# Redesigning a minibinder against an N-acetyltransferase

N-acetyltransferase target: MSKQKGTLLCSHASWESMDELAGRKIELPCGAIAWWPCHVATQTIGVGTVIGALAHIGRDVVIGDNCRIQGTAYIADKTQIGSEVFIGPGAVITNDRHPPSNGRWSPIMVADKAIIGANATLVAGIRIGEGSVVAAGAVVTKDVPPNEVWGGNPAKFLMGKSAKKQSSTFYRSV

Starting minibinder: SSDELIEAFLEEFSKINFDRDALIYAIVVLTVDQFVELIRRIVQDARYSNIGKKFTAEIRRDLVEVLRNLGQDDLAEEVARQ

Predicted structure:
Amino acid sequence: MSKQKGTLLCSHASWESMDELAGRKIELPCGAIAWWPCHVATQTIGVGTVIGALAHIGRDVVIGDNCRIQGTAYIADKTQIGSEVFIGPGAVITNDRHPPSNGRWSPIMVADKAIIGANATLVAGIRIGEGSVVAAGAVVTKDVPPNEVWGGNPAKFLMGKSAKKQSSTFYRSV
Amino acid sequence: SSDELIEAFLEEFSKINFDRDALIYAIVVLTVDQFVELIRRIVQDARYSNIGKKFTAEIRRDLVEVLRNLGQDDLAEEVARQ
């Protein structure tokens, strides 16, 4: 065994406490699922979308059908997200390029089938094109055209993609 | 750790085809530095040479493009020569 004390933590006496900490599935009226605990301040969420525990979904956010919003993602107010979008854990989608905004919001739009990698940051006012991919850890400061893969900080073009549909199996395994 | 994550990817890609979906998955999960290191091990480590032998021409072209855009010209050339 490693030098970590993980075994002692795992041997804690109350496995009922572990069950309570694993979260609860909550079925939303719209047909989406949210894993409690989470913050969901909009009802405009499409059927088949799954929201992971500890995600933050702001007010006036629109999310389409069949998305995967992974736990700990932060989606700022007024963000527009299409259908079949994957948003990785820890991704941050912002809406205020120059805080405080004094009432000017610059919402981000994420088009259908886009993939936002883990811990990516999307700077307010950009558009993420249909079928595009943002690599893990990227800081995206410019629009990402459809069917392109971008990465780095600041994010830049890495490769093109064909417009061919991706297998939905990929989203489920991530 | 980065090494543990990269090793996990190497083990998985030893078992499945490295297709475009696998490439996108790696890009979505790994940082740029981890991704570059993953490809380096596939190309340079004899333990994992079977992964690179299964690259299609399409995947090889995709990898070369990504690596060059990341400033990894030497590694891109190694991939291109396979």

All structures here were modeled, and every effect on binding is a computed estimate that has not been tested experimentally.

## Contacts around target residues 157 to 162

The first step changed binder Leu30 to Phe and Glu65 to Ile, and it underperformed the starting design in silico. Leu30, in a loop, had only grazed the target's Ala136, while Glu65 in helix 5 had rested against its Phe157 and Met159. The variant could not be placed reliably on the target, so contacts offered no explanation. The starting design remained the template, the best design so far.

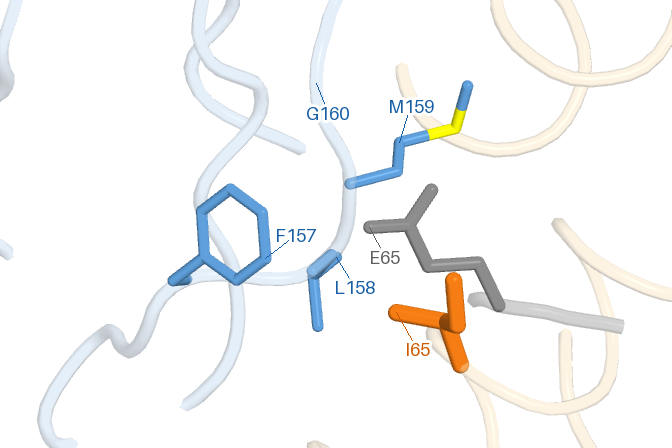
Glu65 to Ile near target Phe157 and Met159, with the old side chain gray, the new one orange and target residues blue. Throughout, dashed lines are the polar contacts of just the one model drawn; the discussion ignores those that don't recur across predictions.

Arg20 to Gln, in binder helix 2, outperformed the template in silico. Arginine had brushed the target's Lys161 and Ser162. Glutamine packed against Met159 and Lys161 and hydrogen-bonded to the backbone of Gly160 and Ser162, while binder Ile24 gained contact with Met159. A neutral amide probably suited this exposed backbone better than a positive charge beside a lysine. This variant became the template.

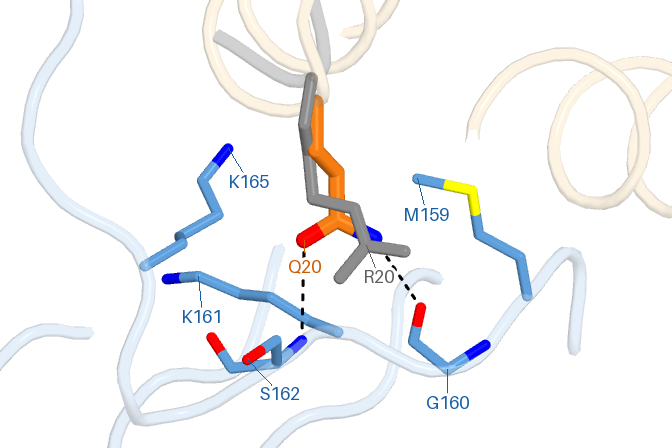
Arg20 to Gln beside target Met159, Gly160, Lys161 and Ser162.

## The edge near target Phe170

Changing Glu12 to Asp in binder helix 1 made no appreciable difference in silico. The shorter acid exchanged packing on the target's Phe170 for a salt bridge with Arg172. Exposed ion pairs compete with water, which may explain why this one brought no gain. The template was kept.

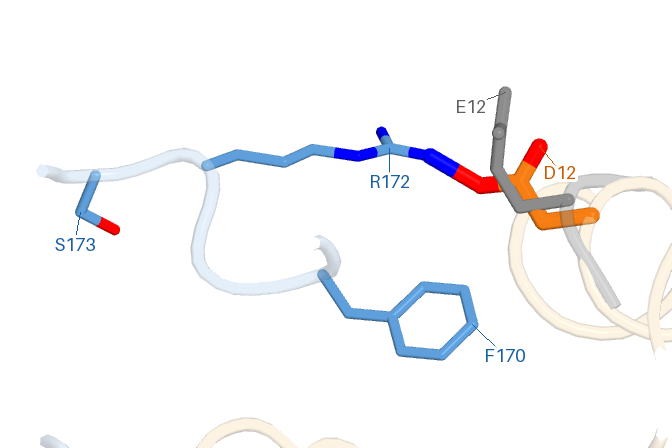
Glu12 to Asp near target Phe170 and Arg172.

The next step, Glu12 to Ile with Ile16 to Val, also ran level with the template in silico and was not adopted. Both original binder residues had leaned on the target's Phe170, and neither replacement kept a steady contact. Their packing apparently contributed little.

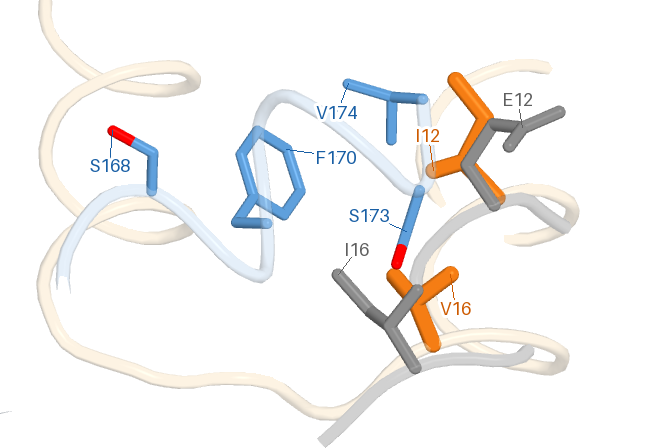
Glu12 to Ile and Ile16 to Val near target Phe170 and Ser173.

## Helices 2 and 5 against the target's strands and loops

With Ile27 changed to Pro, the binder underperformed in silico by a wide margin. Ile27 in helix 2 had packed on the target's Ala135 and Val149 and shared a backbone hydrogen bond with Ala136. The proline variant had no dependable binding arrangement. Proline lacks a backbone NH and distorts helices, so it likely disrupted the geometry needed here, and it was discarded.

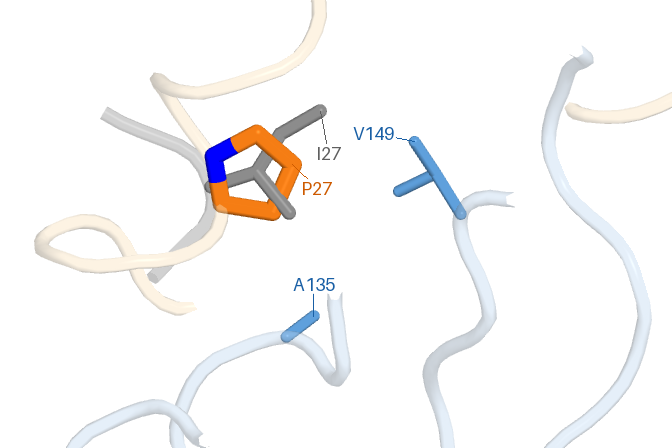
Ile27 to Pro beside target Ala135 and Val149.

Tyr25 to Leu, Val66 to Ser and Asn69 to Arg together underperformed in silico and were dropped. Binder position 25 lost its packing on the target's Phe170, Tyr171 and Val174. Ser66 gained a hydrogen bond to the target's Leu158 backbone but lost Met159. Arg69 packed on Phe157 and Leu158 without the hydrogen bonds that Asn69 had made to that strand. Binder Gln20 and Ile24 also lost Met159, although Ile27 gained it. No single replacement could be blamed.

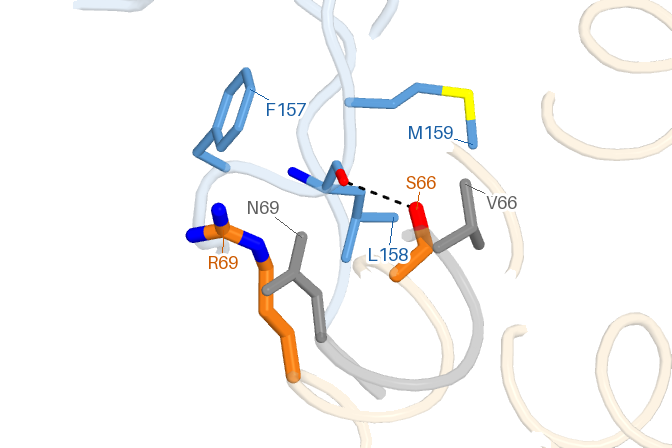
Val66 to Ser and Asn69 to Arg along target Phe157, Leu158 and Met159.

## Helix 1 and the loop that follows

A step combining Glu12 to Tyr, Phe13 to Ser and Asp19 to Ser performed much like the template in silico, so the template stayed. Binder Tyr12 only skimmed the target's Phe170, Ser13 gave up the phenylalanine's packing there, and position 19 had no lasting contact either way. Helix 1 again seemed to supply little of the predicted binding.

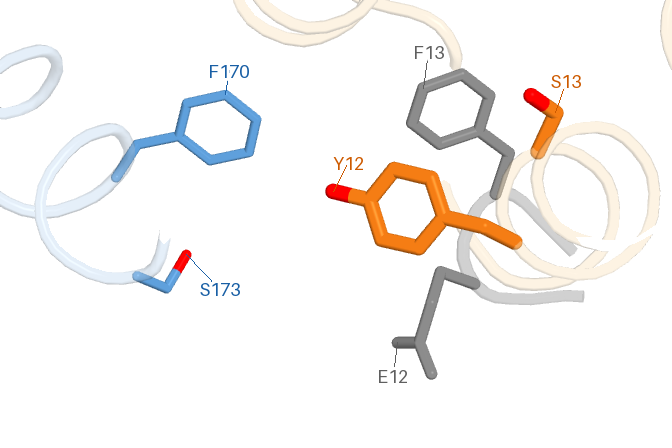
Glu12 to Tyr and Phe13 to Ser near target Phe170.

## Helix 5 along the Leu158 strand

Replacing Glu65 with Lys and Leu70 with Gly gave a binder that underperformed in silico. Glu65 had packed on the target's Phe157 and Met159, and Leu70 on Leu158, but both replacements made only glancing contact. Thinner cover over this hydrophobic strand, or glycine's tendency to loosen a helix, could account for the decline. Neither was kept.

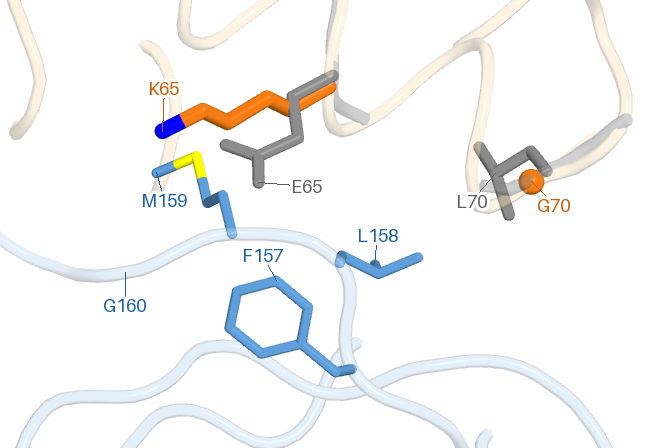
Glu65 to Lys and Leu70 to Gly near target Phe157, Leu158 and Met159.

Asn69 to Tyr, tested alone, underperformed the template in silico and was set aside. The binder's asparagine had hydrogen-bonded to the backbone of the target's Phe157 and Leu158, and its own backbone had bonded to Lys156. With tyrosine, the binder's position was uncertain. Taken with the earlier arginine variant, this suggested that a compact amide fitted the strand edge better than a large side chain.

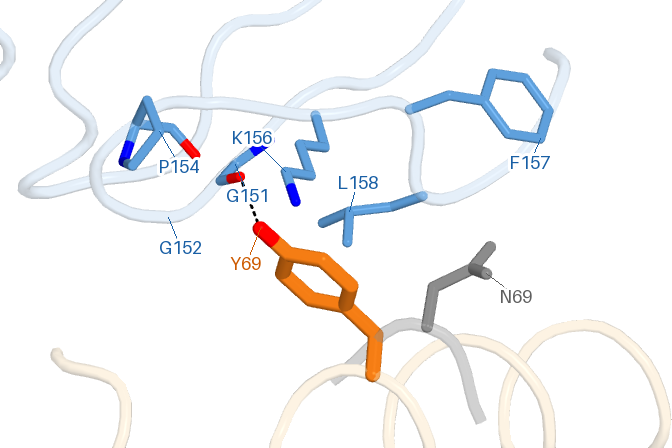
Asn69 to Tyr near target Lys156, Phe157 and Leu158.

## Helix 2 and its neighbors across the binding face

The pairing of Ile27 to Leu with Glu65 to Leu outperformed the template in silico by a large margin and took its place. Binder Leu27 kept the backbone hydrogen bond with the target's Ala136 but lost steady packing on Ala135 and Val149. Leu65 packed on Met159 and no longer on Phe157. The contacts therefore did not explain the gain. Leucine favors helices and makes a good nonpolar partner for methionine, but this step could not divide the credit.

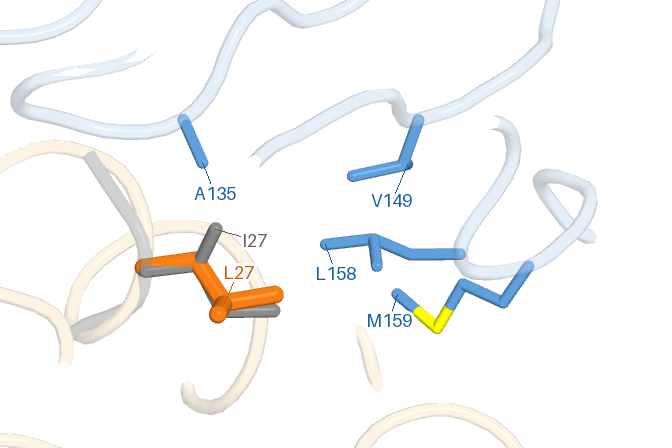
Ile27 to Leu near target Ala135, Val149, Leu158 and Met159.

Asp21 to Gln together with Leu65 to Tyr underperformed badly in silico. Binder position 21, previously without a steady partner, reached the target's Tyr171. Tyr65 lost the packing on Met159 and only brushed Leu158. The ring may have fitted poorly where leucine had sat, though the glutamine could also have been responsible. The template was unchanged.

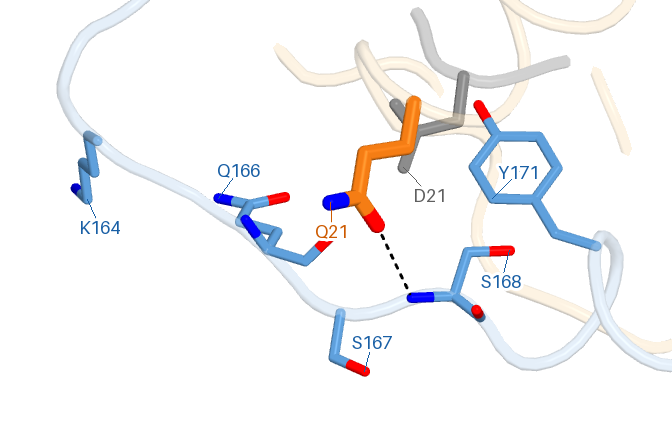
Asp21 to Gln near target Ser167, Ser168 and Tyr171.

Changing Val29 to Phe and Thr31 to Asn produced a design that outperformed the template in silico, and both replacements were carried forward. Val29, in binder helix 2, had hardly reached the target's Ala136, whereas phenylalanine packed on Phe86 and Val174. Asn31, in the adjoining loop, gained only a light touch on Ala136. The added hydrophobic packing was the likelier cause, although it was never tested separately.

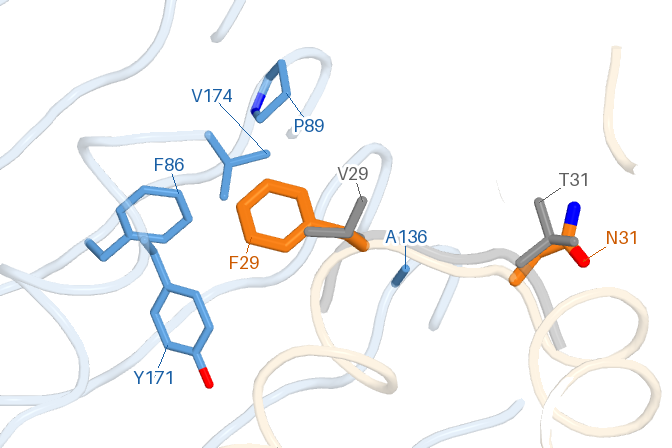
Val29 to Phe and Thr31 to Asn near target Phe86, Ala136 and Val174.

Asp21 to Thr with Asp62 to Leu underperformed in silico and was not retained. Binder Thr21 lost the aspartate's faint contact with the target's Gln166 and Ser167, while Leu62 in helix 5 packed on Met159 as Asp62 had. Binder Gln20 also lost its hydrogen bond to the target's Gly160 backbone, a possible contributor to the decline.

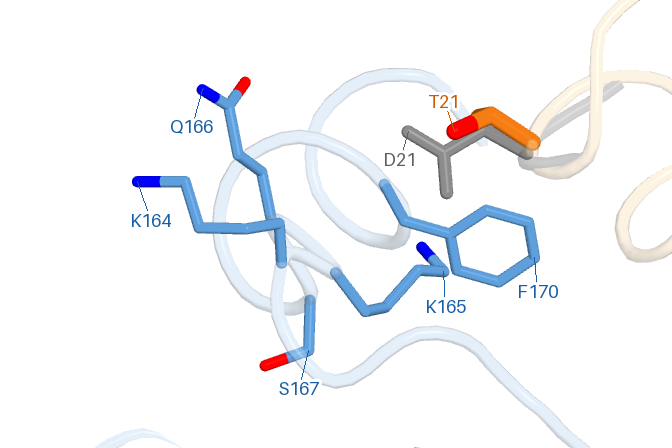
Asp21 to Thr near target Gln166 and Ser167.

When Asp21 was changed to Lys and Val28 to Leu, the binder underperformed severely in silico. Lys21 packed along the target's Gln166, Ser167 and Ser168 and hydrogen-bonded to the Ser167 backbone. Leu28 kept the backbone bond with Ala118 and the packing on Ile115 and Gly117, while trading Phe86 for Val133 and Tyr171. A positive charge near the target's lysine-rich tail or the loss of Phe86 might have outweighed the new contacts. The pair was rejected.

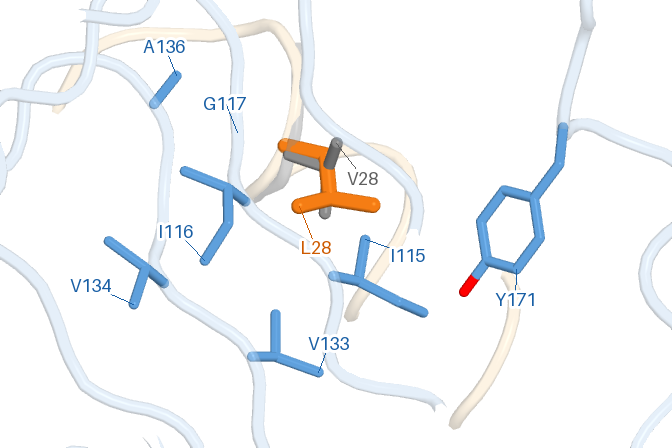
Val28 to Leu among target Ile115, Gly117, Val133 and Tyr171.

The step with Asp19 to Gln and Ile24 to Tyr also heavily underperformed in silico, leaving the template in place. Binder position 19 still had no steady contact. Tyr24 kept the isoleucine's packing on the target's Val133, Val149, Met159 and Lys161 and added Tyr171. Binder Leu27, Phe29 and Val32 gained contacts too, but Gln20 lost its hold on the target's Met159, Gly160 and Lys161. The bulky ring may have shifted helix 2.

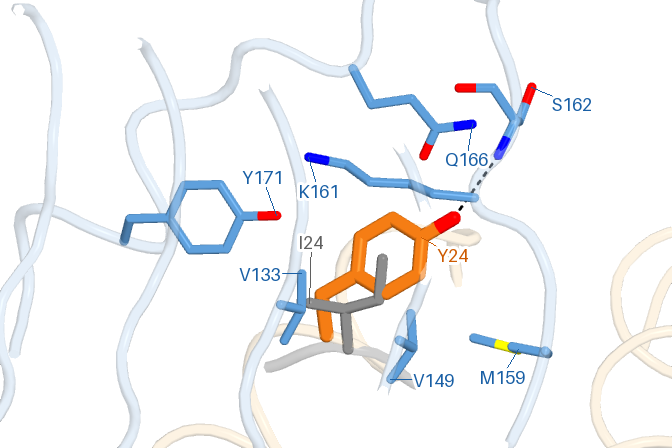
Ile24 to Tyr among target Val133, Val149, Met159, Lys161 and Tyr171.

Glu11 to Lys, Val28 to Met and Gln34 to Glu jointly outperformed the template in silico and formed the new one. Binder positions 11 and 34 had no steady target contact before or after. Met28 kept the target's Phe86, Ile115 and the Ala118 backbone bond, and exchanged Gly117 for Tyr171. Binder Leu27 gained Ala135 and Val32 gained Gly151 and Gly152, while Ile24 lost Met159. Flexible methionine may have filled this hydrophobic site well, though the charge changes could also have helped.

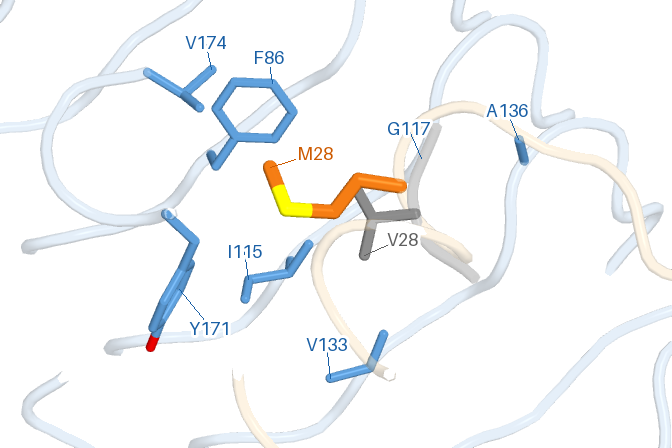
Val28 to Met among target Phe86, Ile115 and Tyr171.

Returning Leu27 to Ile, with nothing else changed, sharply underperformed in silico, so leucine stayed. Isoleucine kept the contacts with the target's Ala135 and Ala136 and added Val149, but binder Val32 lost Gly151 and Gly152. Branching close to the backbone may have altered how helix 2 seated. This isolated a preference for leucine and suggested that it had contributed to the earlier paired gain.

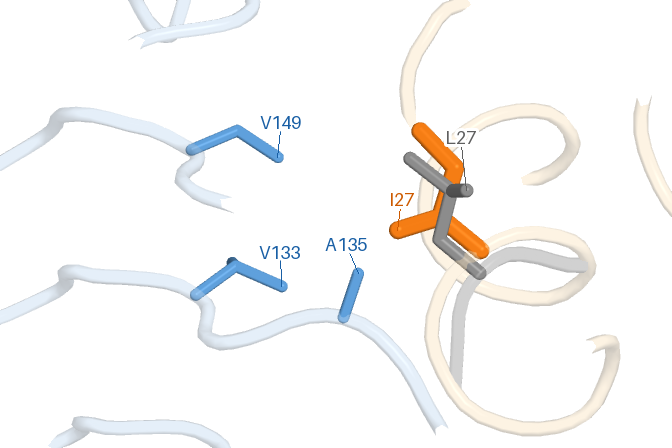
Leu27 to Ile beside target Ala135 and Val149.

## The complete interface

The best design overall was the template that introduced Met28. It far outperformed the starting binder in silico, and its interface was predicted with confidence. It carried Lys11, Gln20, Leu27, Met28, Phe29, Asn31, Glu34 and Leu65.

Final minibinder: SSDELIEAFLKEFSKINFDQDALIYALMFLNVDEFVELIRRIVQDARYSNIGKKFTAEIRRDLVLVLRNLGQDDLAEEVARQ

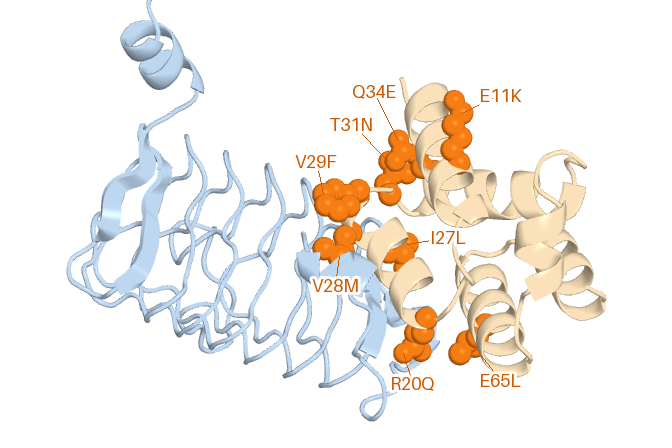
The final complex, with the target pale blue, the binder pale orange and side chains that differ from the start as orange spheres.

The predictions favored an interface carried by binder helices 2 and 5. In helix 2, single replacements supported Gln20, an amide for the target's backbone around Ser162, and Leu27, over Ala135. Backbone hydrogen bonds from binder positions 27 and 28 to the target's Ala136 and Ala118 persisted from start to finish. Combined replacements pointed less firmly to aliphatic Ile24 against the target's Val133, aromatic Tyr25 against Phe170 and Tyr171, and flexible Met28 and aromatic Phe29 against Phe86.

In helix 5, the models favored hydrophobic Leu65, Val66 and Leu70 over the target's Phe157 to Met159, with Asn69 hydrogen-bonding to the strand's backbone. Binder positions 12, 13 and 16 tolerated the replacements tried.

The predictions argued most directly against Pro or Ile at position 27 and Tyr at 69. Tyr at 24 or 65, Leu at 28, Gly at 70 and every replacement of Asp21 appeared only in combinations that underperformed, so they warranted caution. Extra contacts alone were a poor guide to predicted binding.